# Mutating an antibody Fv against a YlxR domain-containing protein

The target was a YlxR domain-containing protein from Desulfitobacteriaceae: MKTKKIPMRMCLGCQEMKPKKELLRIVKVQDDVLEFDETSKKNGRGAYLCKDQACLEKAVKQRKFQKILGLDPSEEVLGKLGKQCDLP

The starting Fv, with its heavy (H:) and light (L:) chains each numbered sequentially: VH: QVQLVQSGAEVKKPGASVKVSCKASGYTFTDYAIHWVRQAPGQGLEWMGYISTLIGVSKYAQNFQDRVTMTRDTSISTAYMELSRLRSDDTAVYYCARLLNPKKKVHAMDYWGQGTTVTVSS VL: DIVMSQSPSSLSASVGDRVTITCKSSQSLYNSGKGKNDLAWYQQKPGKSPKLLIYWASSLASGVPDRFSGSGSGTDFTLTISSLQPEDFATYYCQQWYSGLTFGQGTKLEIK

All structures and outcomes here came from computation, and none was measured in an experiment.

1. The first variant combined H:Leu54→Lys, H:Pro102→Ser, L:Trp97→Ile and L:Gly100→Met, and the result was a loss in predicted binding relative to the starting Fv. The mutations spanned CDR-H2, CDR-H3 and CDR-L3. Neither design could be placed reliably on the target, so contacts could not explain the difference. The starting Fv remained the template, the best design so far and the basis for the next variant.

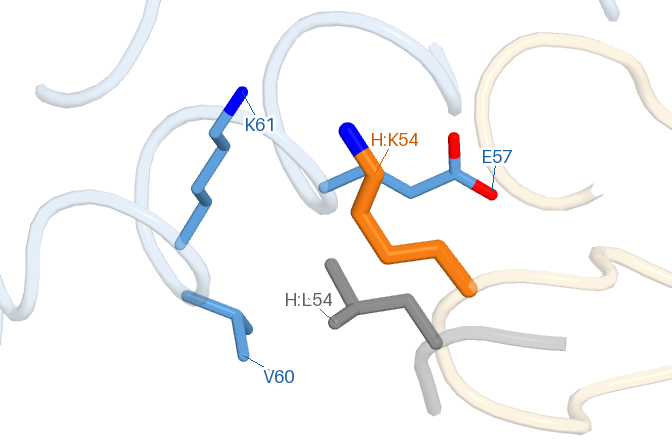
H:Leu54→Lys near target Glu57, Val60 and Lys61, with the old side chain in gray, the new one in orange and target residues in blue. Throughout, dashed lines are the polar contacts of just the one model drawn; the text goes by what most predictions agree on, which may be fewer bonds.

2. When introduced into CDR-H3, H:Pro102→Leu and H:His107→Phe greatly improved predicted binding. The previously unplaced Fv now had a defined position, with H:Leu102 against the target's helical Ala54 and Glu57, and H:Phe107 against its terminal Pro88. Leucine can cover the small side chain of an alanine, and aromatic rings pair well with proline, so either mutation or both could have helped. This variant became the template.

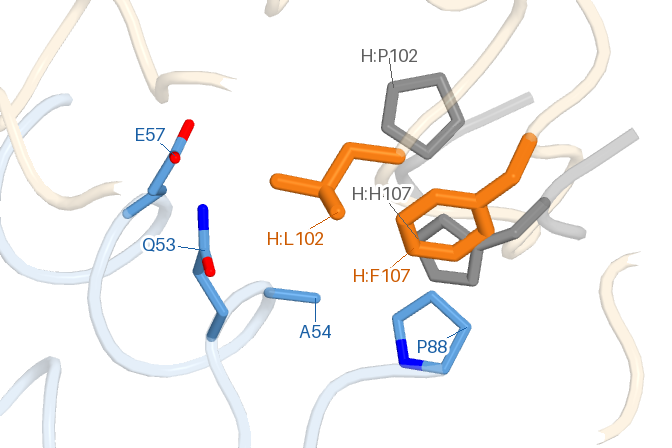
H:His107→Phe and H:Pro102→Leu with target Gln53, Ala54, Glu57 and Pro88.

3. The consequence of H:Leu54→Tyr and H:Leu102→His was much weaker predicted binding. In the template, H:Leu54 in CDR-H2 lay against target Glu57 and Val60, while H:Leu102 covered Ala54 and Glu57 on the same helix. The variant had no reliable docking position, perhaps because rigid, more polar rings fitted this surface less well than leucines.

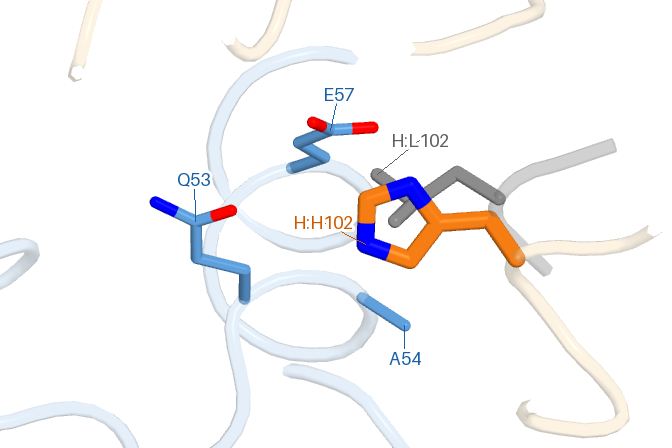
H:Leu102→His beside target Gln53, Ala54 and Glu57.

4. Following H:Tyr50→Trp and H:Lys105→Gln, the Fv was predicted to bind more weakly. In CDR-H2, the tryptophan kept the tyrosine's contact with target Leu87 and also reached Gln53. In CDR-H3, a salt bridge to target Asp52 became a hydrogen bond. The extra bulk or the lost charge pairing may have been responsible, but the two were not tested separately.

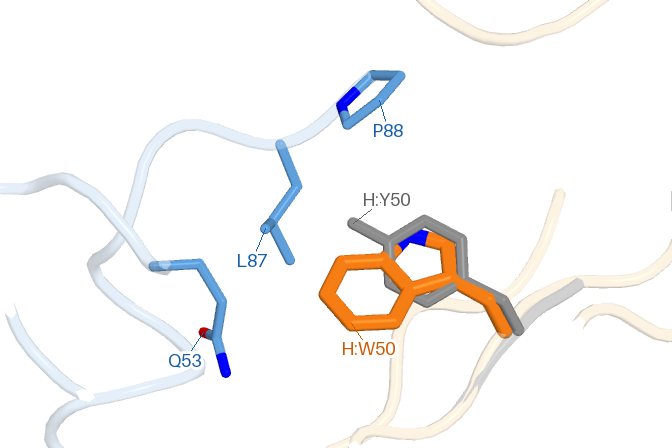
H:Tyr50→Trp with target Gln53, Leu87 and Pro88.

5. Binding was modelled for the variant with H:Leu54→Asp, L:Trp97→Pro and L:Gly100→Glu, and the result was a large loss. H:Leu54 had rested on target Glu57 and Val60. In CDR-L3, L:Trp97 had grazed target Pro88, and L:Gly100 had shared a backbone hydrogen bond with it. No dependable complex remained. Aspartate may have been repelled by Glu57, and either light-chain mutation could have reshaped CDR-L3.

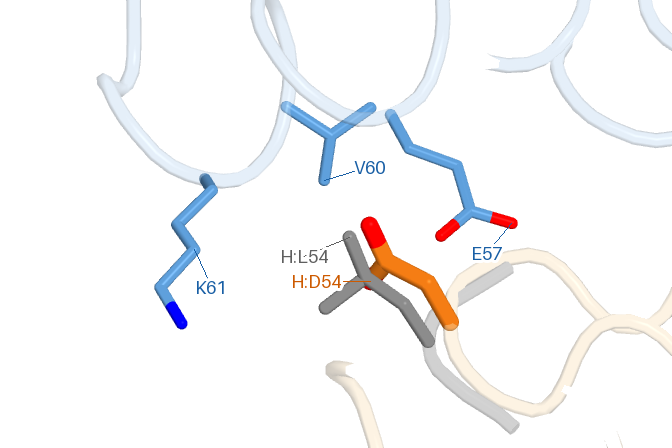
H:Leu54→Asp near target Glu57, Val60 and Lys61, with the variant overlaid on the template's pose.

6. Together, H:Asp31→Thr, H:Ser52→Ala, H:Lys105→Thr and L:Ser99→Thr severely impaired predicted binding. The template had salt bridges from H:Asp31 in CDR-H1 to target Lys61 and from H:Lys105 to target Asp52, plus a hydrogen bond from H:Ser52 in CDR-H2 to target Glu57. L:Ser99 only brushed target Pro88. Removing three polar links at once plausibly explained why the variant could no longer be placed with confidence.

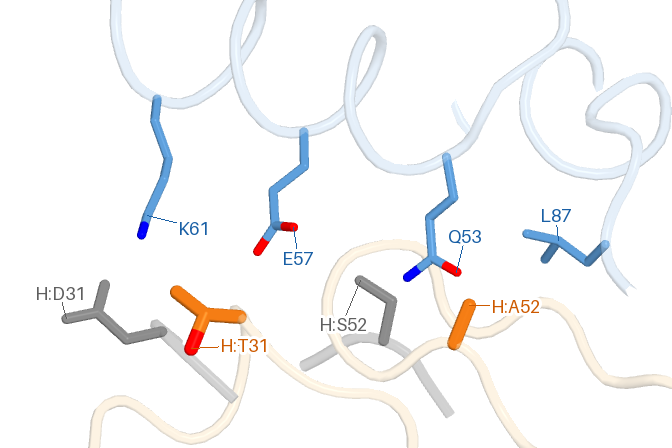
H:Ser52→Ala and H:Asp31→Thr with target Gln53, Glu57, Lys61 and Leu87.

7. The predicted consequence of H:Val57→Glu, H:Lys105→Ser, L:Gly35→Asp and L:Ala61→Val was sharply weakened binding. H:Val57 in CDR-H2 had sat against target Gly82 and H:Lys105 had paired with target Asp52, while neither light-chain residue had a steady contact. The variant's placement was uncertain. Glycine leaves a helix's backbone exposed, a surface that may have suited compact valine better than charged glutamate.

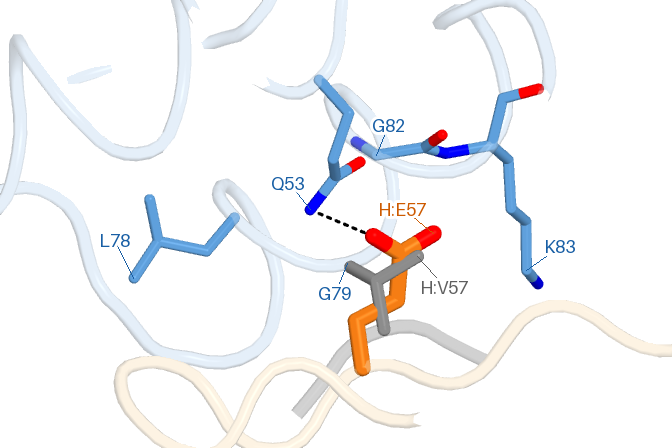
H:Val57→Glu near target Leu78, Gly79, Gly82 and Lys83.

8. After H:Leu54→Trp and L:Gly100→Leu, the Fv was expected to bind far more weakly. The original residues had touched target Glu57 and Val60 and bonded to the backbone of target Pro88, respectively, whereas the variant found no convincing fit. Tryptophan may have been too large for the helix face, or CDR-L3 may have needed glycine's small size and backbone freedom.

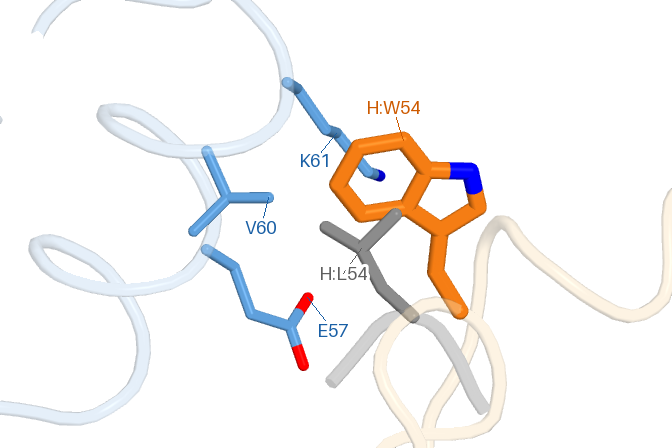
H:Leu54→Trp beside target Glu57, Val60 and Lys61.

9. The variant with H:Ala33→Ser, H:Ser58→Ala, L:Asn31→Asp and L:Ser58→Asp was assessed for binding, and the result was a predicted gain. Only H:Ser33, in CDR-H1, engaged the target, forming a hydrogen bond to Gln53 where alanine had made no steady contact. Nearby, H:Tyr50 also bonded to Gln53 and H:Val57 gained target Gly79 and Lys83, while H:Ile55 lost target Glu57, Val60 and Leu78. The benefit could have come from the new hydroxyl or from this wider shift. All four mutations entered the template.

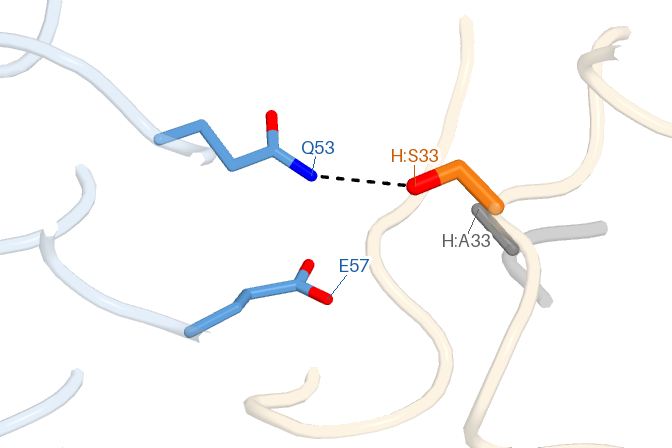
H:Ala33→Ser with target Gln53 and Glu57.

10. When introduced into this template, H:Asp31→Ser, H:Phe107→Asn, H:Ala108→Val and L:Trp97→Tyr greatly impaired computed binding. The mutations removed the charge that paired with target Lys61 and the phenyl ring that covered target Pro88, and the complex became ill defined. Those losses seemed the likelier causes, since H:Ala108 had made no lasting contact and L:Trp97 had only skimmed Pro88.

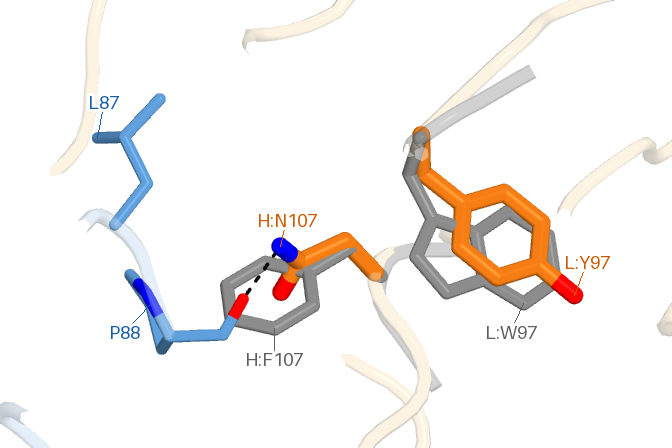
H:Phe107→Asn and L:Trp97→Tyr near target Leu87 and Pro88.

11. The consequence of H:Leu54→Ile, H:Val57→Ala and H:Leu102→Ile was weaker modelled binding. H:Ile54 kept the contacts with target Glu57, Val60 and Lys61. However, H:Ala57 scarcely reached target Gly79 and Gly82 and lost Lys83, and H:Ile102 held target Glu57 but lost Gln53 and Ala54. Although H:Ile55 regained target Glu57 and Leu78, shortening one side chain and moving another's branch point apparently left the helices less well covered.

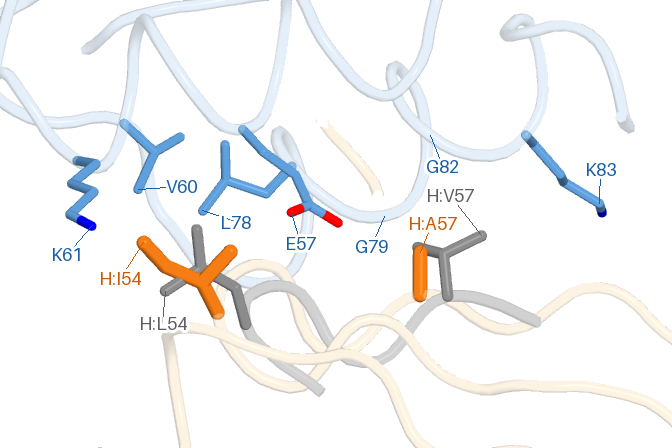
H:Leu54→Ile and H:Val57→Ala with target Glu57, Val60, Lys61, Gly79, Gly82 and Lys83.

12. Following H:Tyr50→Asn, H:Lys103→Ser and L:Ser59→Thr, the Fv was predicted to bind more strongly. The tyrosine had hydrogen-bonded to target Gln53 and leaned on Gln53 and Pro88, while asparagine made no steady contact. H:Ser33 also lost its bond to Gln53, and H:Val57 lost target Lys83. H:Ser103 brushed target Ala54 as the lysine had, and the light-chain site stayed off the interface. The contacts did not explain the gain. This variant became the template.

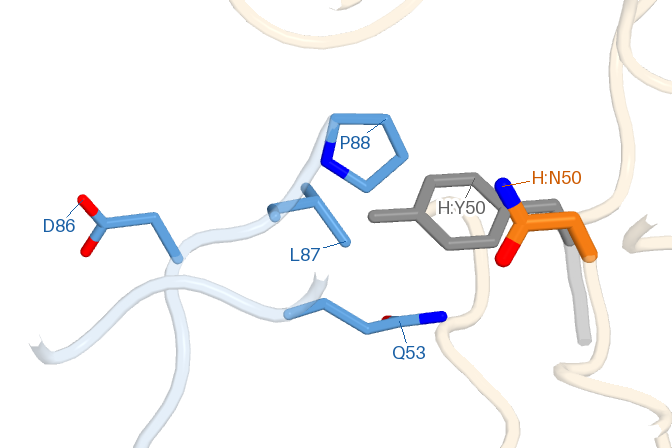
H:Tyr50→Asn with target Gln53, Asp86, Leu87 and Pro88.

13. Binding was computed for the variant with H:Asp31→Glu and H:Ile55→Trp, and the result was a large loss relative to the template. H:Asp31 had paired with target Lys61, and H:Ile55 in CDR-H2 had nestled against target Leu56. The variant had no trustworthy binding geometry. Because the charge was preserved, shape was the more likely problem, whether glutamate's extra length or tryptophan's bulk.

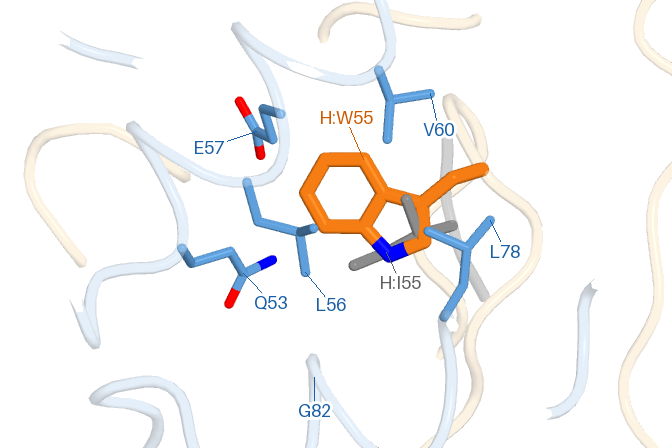
H:Ile55→Trp near target Leu56, Glu57, Val60 and Leu78.

14. Introducing H:Leu54→Lys, H:Leu102→Tyr, H:Lys105→Pro and H:Phe107→Leu severely impaired predicted binding. The two leucines had covered target Gln53, Ala54, Glu57 and Val60, the lysine had paired with Asp52, and the phenylalanine had met Pro88. With all four altered, no clear docking position emerged. Lysine near target Lys61 may have been repelled, and proline could have distorted CDR-H3, but neither effect was isolated.

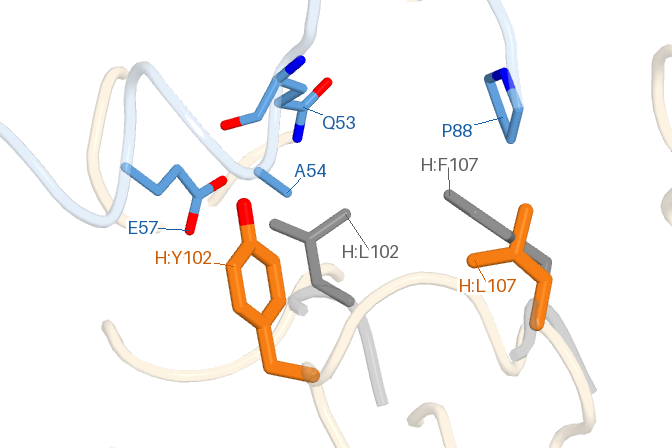
H:Leu102→Tyr and H:Phe107→Leu, overlaid on the template's pose, with target Gln53, Ala54, Glu57 and Pro88.

15. The expected consequence of H:Leu54→Phe, H:Lys59→Tyr, H:Leu102→Asp and L:Gly100→Trp was much weaker binding. H:Lys59 in CDR-H2 had lain along target Leu87 and hydrogen-bonded to the backbone of Gly82 and Cys85, a double role that tyrosine would probably struggle to fill. The variant also replaced both helix-facing leucines, putting an acid near target Glu57, and enlarged the glycine bonded to target Pro88. It could not be docked reliably.

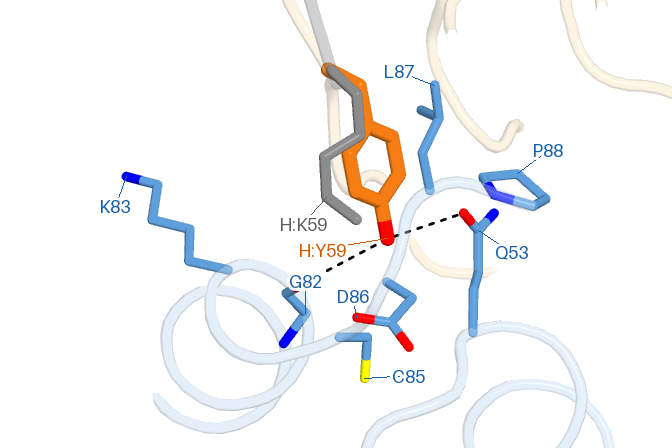
H:Lys59→Tyr near target Gly82, Lys83, Cys85 and Leu87.

16. Following H:Asn50→Pro, H:Leu99→Asn, H:Lys105→His and H:Val106→Ile, the Fv was predicted to bind more strongly. Histidine traded the salt bridge to target Asp52 for a hydrogen bond and settled against Asp52 and Ala54. Glutamine had offered only the hydrogen bond in variant 4, so the ring's packing may have mattered, though other mutations accompanied both. H:Pro50 gained a faint contact with target Leu87, H:Val57 and H:Lys59 picked up target Lys83, and the other two mutated sites still made no steady contact. All four mutations were kept.

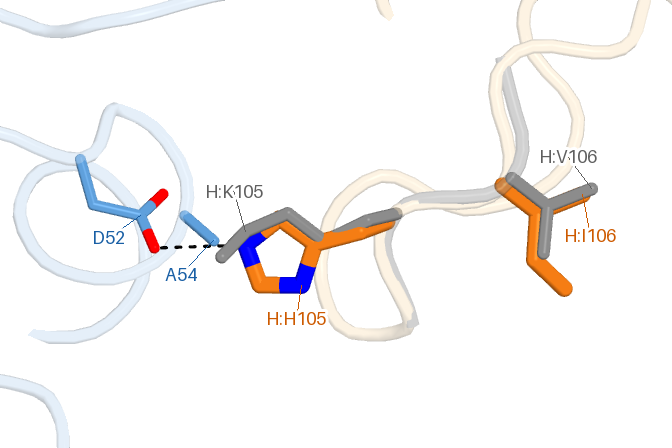
H:Lys105→His and H:Val106→Ile with target Asp52 and Ala54.

Variant 16 was the best design overall, with a confidently modelled interface and far better predicted binding than the starting Fv. It accumulated the mutations of variants 2, 9, 12 and 16, with H:Pro50 superseding H:Asn50.

Its sequence was: VH: QVQLVQSGAEVKKPGASVKVSCKASGYTFTDYSIHWVRQAPGQGLEWMGPISTLIGVAKYAQNFQDRVTMTRDTSISTAYMELSRLRSDDTAVYYCARNLNLSKHIFAMDYWGQGTTVTVSS VL: DIVMSQSPSSLSASVGDRVTITCKSSQSLYDSGKGKNDLAWYQQKPGKSPKLLIYWADTLASGVPDRFSGSGSGTDFTLTISSLQPEDFATYYCQQWYSGLTFGQGTKLEIK

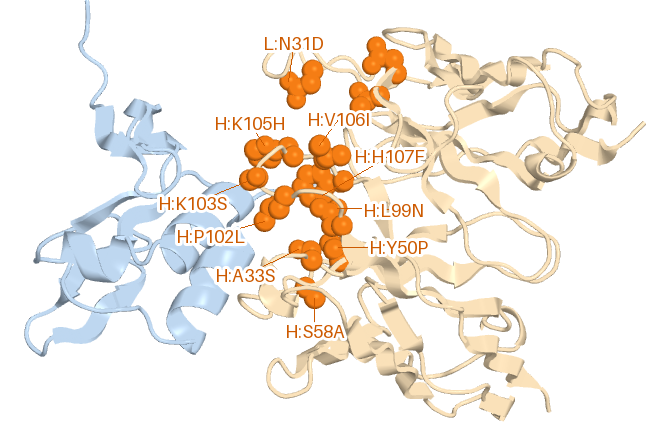
The whole final complex, with the target in pale blue, the binder in pale orange and side chains that differ from the start as orange spheres.

Against this target, the predictions favored a mostly heavy-chain interface with medium-sized aliphatic side chains on the helices. H:Leu102 covered target Gln53, Ala54 and Glu57, and H:Leu54 covered Glu57, Val60 and Lys61. H:Ile55 met target Leu56, and H:Val57 lay over Gly79, Gly82 and Lys83. At the target's tail, the favored arrangement was an aromatic H:Phe107 against Leu87 and Pro88, with a small L:Gly100 bonding to the backbone of Pro88.

The predictions also favored polar partners around that packing: a short acid, H:Asp31, for target Lys61, a hydroxyl, H:Ser52, for target Glu57, and a long donor, H:Lys59, for the backbone of target Gly82 and Cys85. Target Asp52 accepted either H:Lys105 or H:His105, so a salt bridge there was not essential.

The mutations to avoid, as far as the predictions went, put charges or bulky rings in place of the aliphatic residues, enlarged L:Gly100, removed the ring of H:Phe107 or stripped several polar links at once. More contact was not always better, since the design improved when H:Tyr50 and its contacts were lost. Every variant carried several mutations, so these preferences for single positions remained inferences.